A tryptophan on a beta strand was the most distinctive residue at this site on small ribosomal subunit protein bS6 from Planctomycetota, where a nanobody lay across several strands and a helix. The structures and every change in binding described here came from computation, not experiment.

Target: MRQHFYEGMFLVDSGKFATDADAVTNDIMSVLAKAGATVVAHRPWQDGKLAYEIQGMKKGLHYIVCFTMRGAGMKTLIRQCQLNETIIRQMFIVHSQQIFDATVGAITGAVTSPPESQSNERPERGRNDRRRDEMPVDDDE

Starting nanobody: DVQLQESGGGLVQAGGSLRLSCAASGSISSFKVWGWWRQAPGKEREFVARILLGVYTLLADSVKGRFTISIDSAENTLALQMNRLKPEDTAVYYCFAEDSGLYWGQGTQVTVSS

Numbering is sequential along each chain, not Kabat or IMGT. All replacements were in the binder.

Round 1 was G54A+Y56F+T57P+F96V. Tyr56 had touched the target's Met9, His62 and Met91, Thr57 had made a backbone hydrogen bond to Trp45, Phe96 had rested on Ile99, and Gly54 had no steady partner. Predicted binding was stronger, and this became the running best. The pose shifted: Phe56 kept only Met91, Pro57 and Val96 just grazed their partners, and Ala54 stayed free. These thinner contacts did not explain the gain.

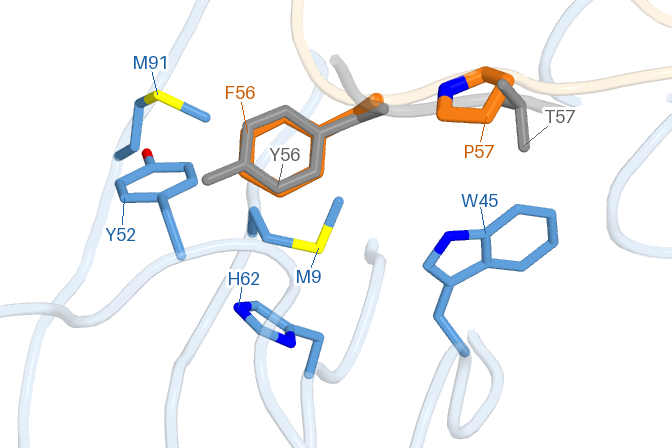
Y56F+T57P near target Met9, Trp45, His62 and Met91, with old side chains gray, new ones orange and target residues blue. Only one of the repeated predictions is pictured each time, with dashes for its possible hydrogen bonds; some don't hold up in repeat predictions, and the text doesn't count them.

Round 2 tried V55Y+E98V+L102D. Val55 had no regular contact, Glu98 had hydrogen-bonded to target His95 and Ser96, and Leu102 had lain against Gln98 and Ile99. The set was predicted to be very harmful, and no reliable pose emerged. Valine cannot make those side-chain hydrogen bonds, and aspartate probably suited Ile99 poorly.

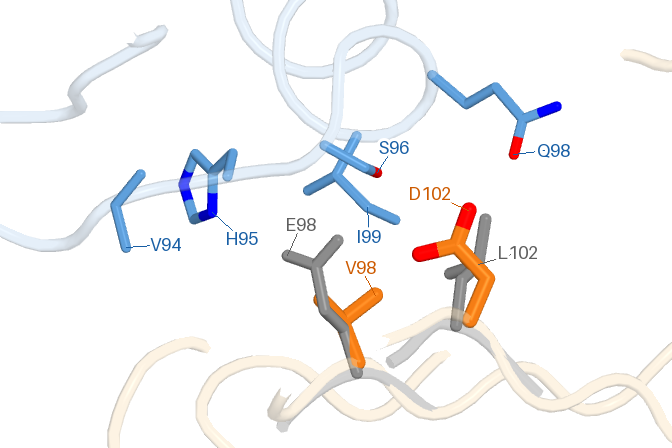
E98V+L102D laid onto the earlier pose, beside target His95, Ser96, Gln98 and Ile99.

Round 3, V55G+V96F, changed the idle Val55 along with Val96, which had brushed target Ile99. Predicted binding was weaker. Phe96 regained Ile99 and binder Trp37 reached Gln98, but in the shifted pose Val33 lost Ile99 and Leu53 lost Met91 and Ile93. Those losses may have outweighed the gains.

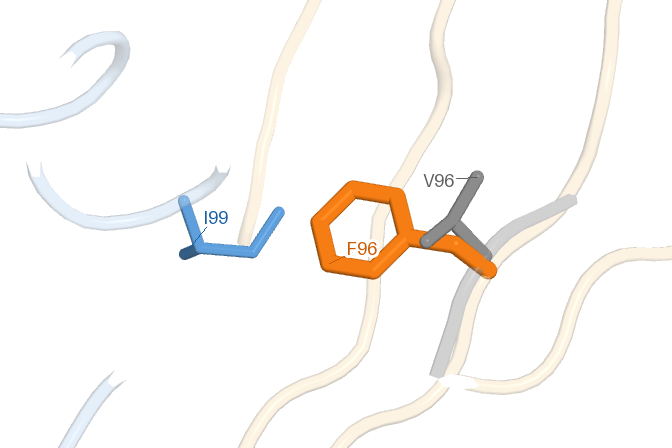
V96F beside target Ile99, with the old binder laid onto the new pose.

Round 4 was R50K+V96F. Arg50 had formed a salt bridge with target Glu7, while Val96 had only skimmed Ile99. The pair was predicted to stabilize the complex and was carried forward. With another shift in pose, Lys50 kept the bridge and added contact with Ile99 and Thr103, and Phe96 also met Ile99. Since V96F had appeared in the previous round too, its value probably depended on its neighbours, and the slimmer lysine may have fitted better beside it.

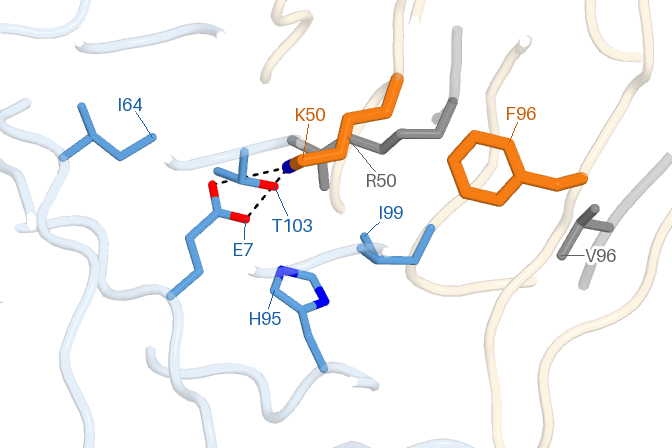
R50K+V96F among target Glu7, Ile99 and Thr103.

Round 5 brought S29P+V33A+V55G. Ser29 had no steady partner, Val33 had leaned on target His95, and Val55 had grazed Trp45. This was predicted to be helpful and became the running best. Pro29 and Gly55 made no lasting contact, and Ala33 hardly any. The binder resettled, however, with Leu52 leaving Glu7 and Ile93 for Trp45 and Ile64, and Lys32 gaining Val94. Smaller side chains may have allowed this seating, though no single replacement could be credited.

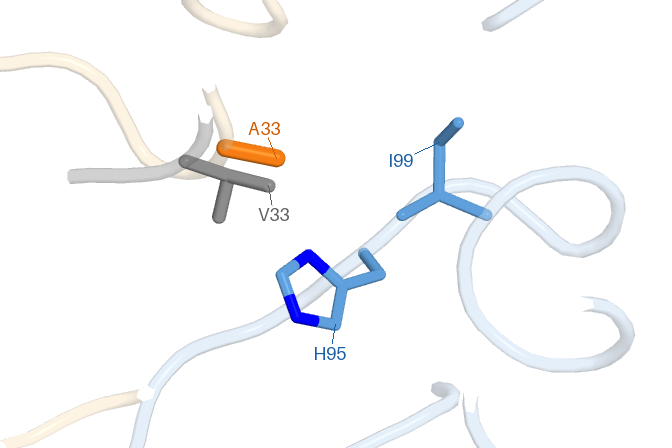
V33A near target His95 and Ile99, with the old binder laid onto the new pose.

Round 6 combined L53V+F56L+L58M+L102H. Leu53 had sat among target Glu7 to Met9 and Met91 to Ile93, and Phe56 against Met9, Trp45, Gln46 and His62. Leu58 had spanned Trp45, Thr103, Ala106 and Ile107, while Leu102 had touched Ile99. Predicted binding was far weaker, with no dependable placement. Reshaping so much nonpolar surface at once probably spoiled the fit.

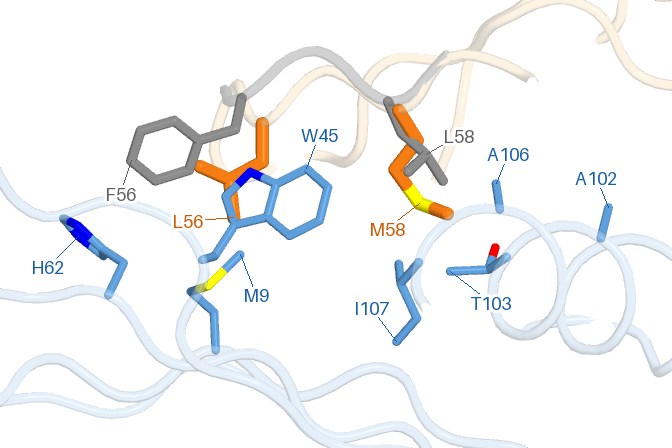
F56L+L58M laid onto the earlier pose, near target Met9, Trp45, His62 and Ile107.

In round 7, F96L+E98Y replaced two residues touching target Ile99, of which Glu98 had also bonded to His95 and Ser96. It was predicted to destabilize the complex greatly, and the pose was left uncertain. As in round 2, losing the glutamate's hydrogen bonds was a plausible cause, although Glu98 was never changed alone.

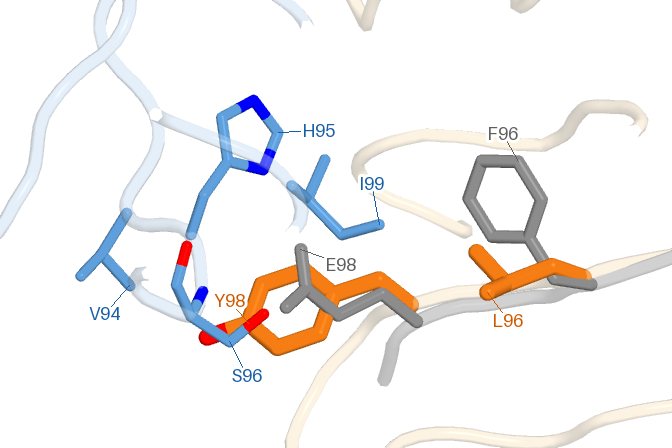
F96L+E98Y laid onto the earlier pose, beside target His95, Ser96 and Ile99.

Round 8 was P57E+L58P. Pro57 had scarcely met target Trp45, whereas Leu58 had lain between that ring and the helix. The pair was predicted to be very harmful and gave no trustworthy pose. Proline at 58 lacks leucine's reach and may also have distorted the backbone.

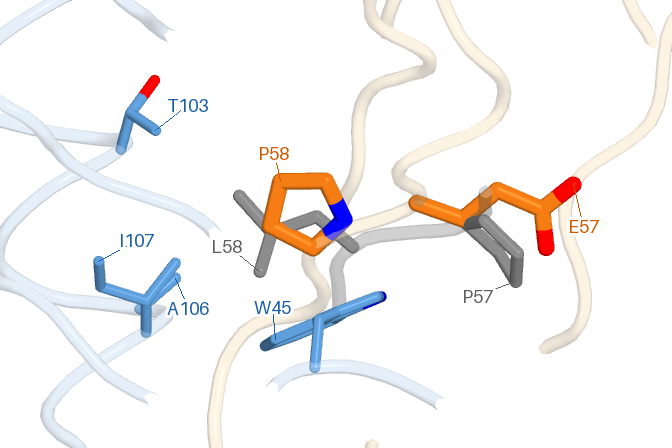
P57E+L58P laid onto the earlier pose, near target Trp45, Thr103, Ala106 and Ile107.

Round 9, K50Y+L58I, exchanged the lysine paired with target Glu7 and the leucine between Trp45 and the helix. Predicted binding was much weaker. In a shifted pose, Tyr50 hydrogen-bonded to Thr103 but offered no salt bridge, and Ile58 retained only Trp45. The new bonds apparently could not repay the lost charge pairing and helix contacts.

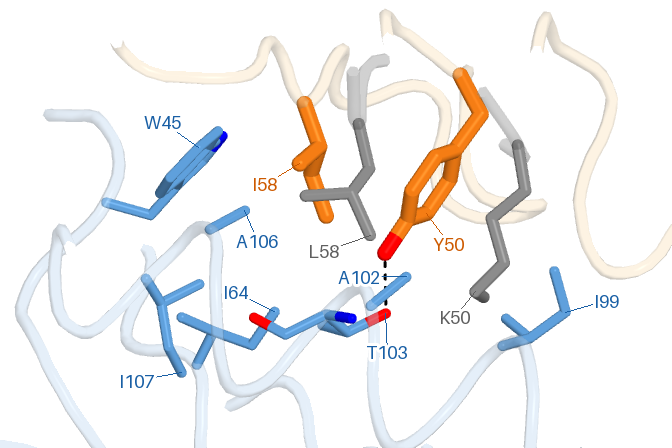
K50Y+L58I among target Trp45, Ile99, Thr103 and Ile107.

Round 10 tested L52F+L53F+S100T. Leu52 had touched target Met9, Trp45 and Ile64, Leu53 had lain across the strands with a backbone hydrogen bond to Glu7, and Ser100 had been free. The set was predicted to be strongly destabilizing, and the binder could not be placed reliably. Two adjacent rings were perhaps too bulky.

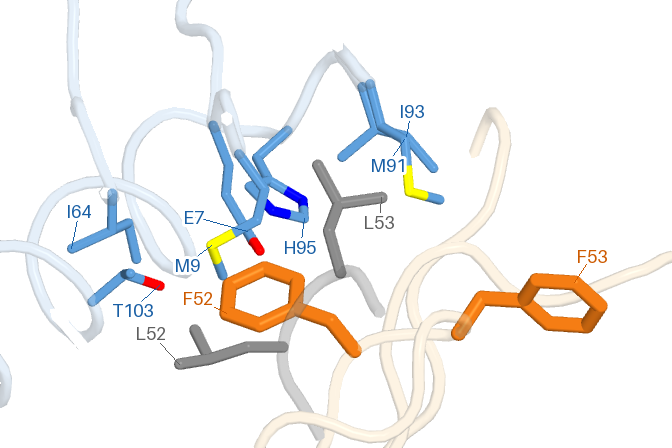
L52F+L53F laid onto the earlier pose, near target Glu7, Met9, Ile64 and Ile93.

Round 11 was L52I+L53Y+L58I+S100R, covering both strand-facing leucines, the leucine by the target's helix and the unengaged serine. Predicted binding was far weaker. The binder took a different pose, in which Ile52 touched only Ile93, Tyr53 only Met91, Ile58 only Trp45, and Arg100 nothing steadily. This suggested that side-chain shape mattered as well as hydrophobicity.

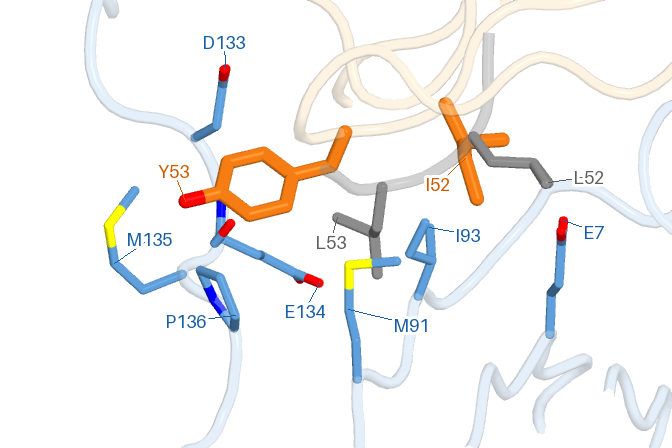
L52I+L53Y near target Glu7, Met91 and Ile93, with the old binder laid onto the new pose.

Round 12 made K32V+L53V+F56S+L59F. Lys32 had rested on target Ile93 and Val94, Leu53 on the strands around Met9, and Phe56 on the Trp45 patch, while Leu59 had grazed Ala106. This was predicted to be harmful. The pose moved, and Val53 kept the Glu7 backbone bond but lost Gly8 and Phe92. Val32 lost Val94, Ser56 traded ring packing for a hydrogen bond to Trp45, and Phe59 stayed marginal. Reduced nonpolar coverage was the likely cost.

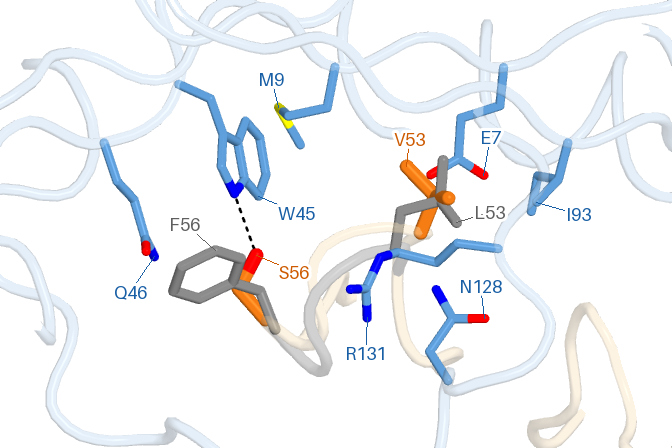
L53V+F56S near target Glu7, Met9, Trp45 and Ile93, with the old binder laid onto the new pose.

Round 13, L52N+L53F+S100Q+G101S, altered the two leucines on target Met9 and two CDR3 residues without steady partners. Predicted binding was much weaker. After a shift, Asn52 only brushed Glu7, Phe53 held just Met91, Gln100 grazed Arg132, and Ser101 stayed free. Lost packing on the strands seemed the best explanation.

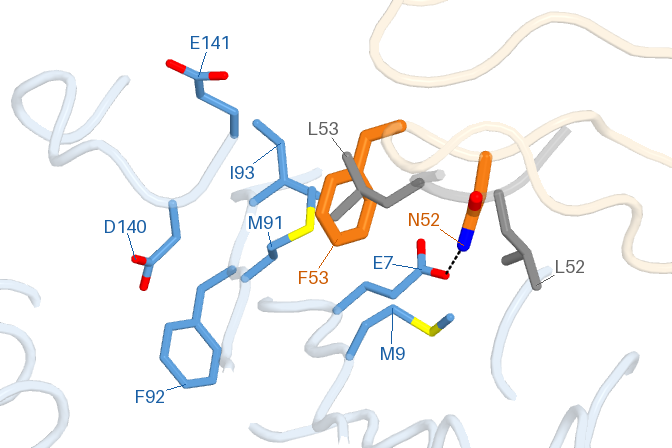
L52N+L53F near target Glu7, Met9 and Met91, with the old binder laid onto the new pose.

Round 14 was L58T+S100P+L102G. Leu58 had joined target Trp45 to the helix, Leu102 had covered Ile99, and Ser100 had no regular contact. The set was predicted to be very harmful, leaving no convincing pose. Both leucines gave way to smaller residues, which probably removed useful packing, and proline may have bent CDR3.

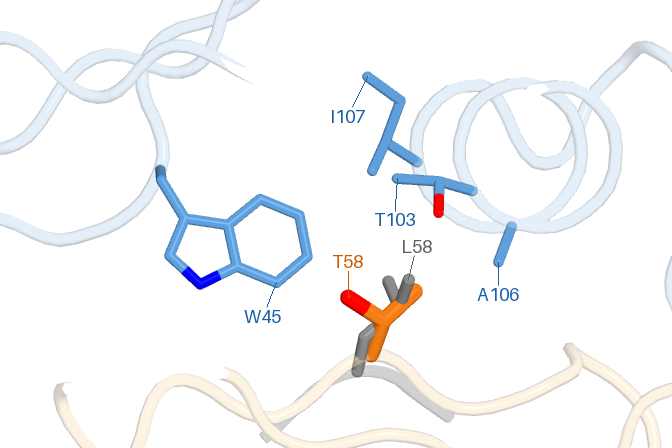
L58T laid onto the earlier pose, near target Trp45, Thr103, Ala106 and Ile107.

Round 15 tried L53W+G101A+L102F. Leu53 had nestled by target Met9, Met91 and Ile93, Leu102 had met Ile99, and Gly101 had been free. It was predicted to destabilize the complex severely, and no reliable pose was found. Crowding at 53 would fit all the aromatic variants there, though each carried other replacements.

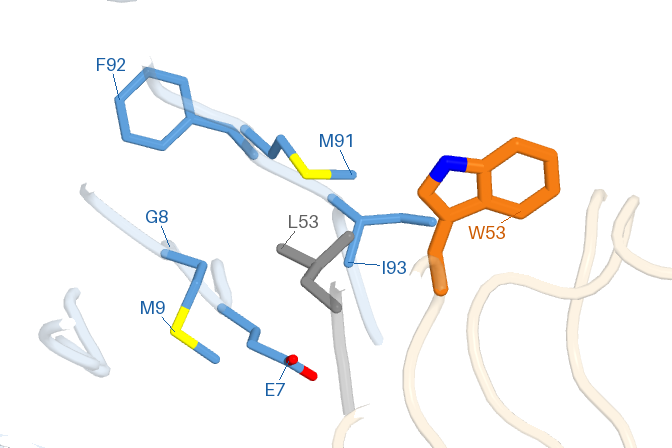
L53W laid onto the earlier pose, among target Glu7, Met9, Met91 and Ile93.

The best design overall came from round 5, with far stronger predicted binding than the start and a confidently modelled interface. It carried S29P+V33A+R50K+G54A+V55G+Y56F+T57P, position 96 having returned to phenylalanine.

Final nanobody: DVQLQESGGGLVQAGGSLRLSCAASGSIPSFKAWGWWRQAPGKEREFVAKILLAGFPLLADSVKGRFTISIDSAENTLALQMNRLKPEDTAVYYCFAEDSGLYWGQGTQVTVSS

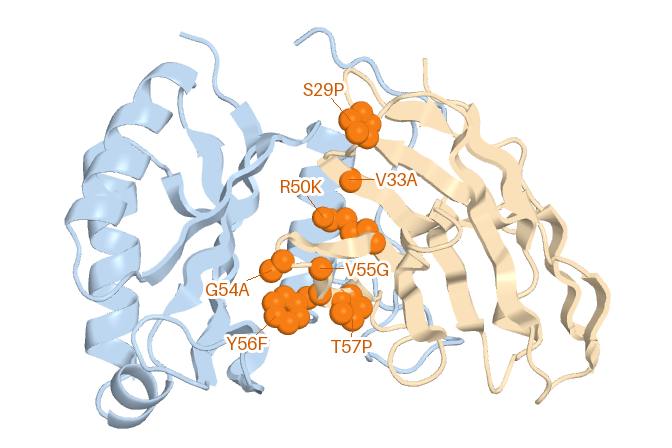
The final complex, with the target pale blue, the binder pale orange and side chains differing from the start as orange spheres.

For this target, the predictions favored a closely fitted, nonpolar CDR2: Leu52 and Leu53 on the strands around target Met9, Phe56 beside Trp45, and Leu58 between Trp45 and the helix. They also favored two polar anchors on the binder, Lys50 paired with Glu7 and Glu98 bonded to His95 and Ser96. Binder Trp37, Phe47, Phe96 and Leu102 covered the helix, and small residues at 33 and 55 accompanied the best seating.

The predictions disfavored combinations that put aromatics at 53, replaced Leu52, Leu58 or Leu102, shrank Phe56, or removed the charge at 50 or 98. Because replacements always came in groups, these preferences for individual positions remained inferences.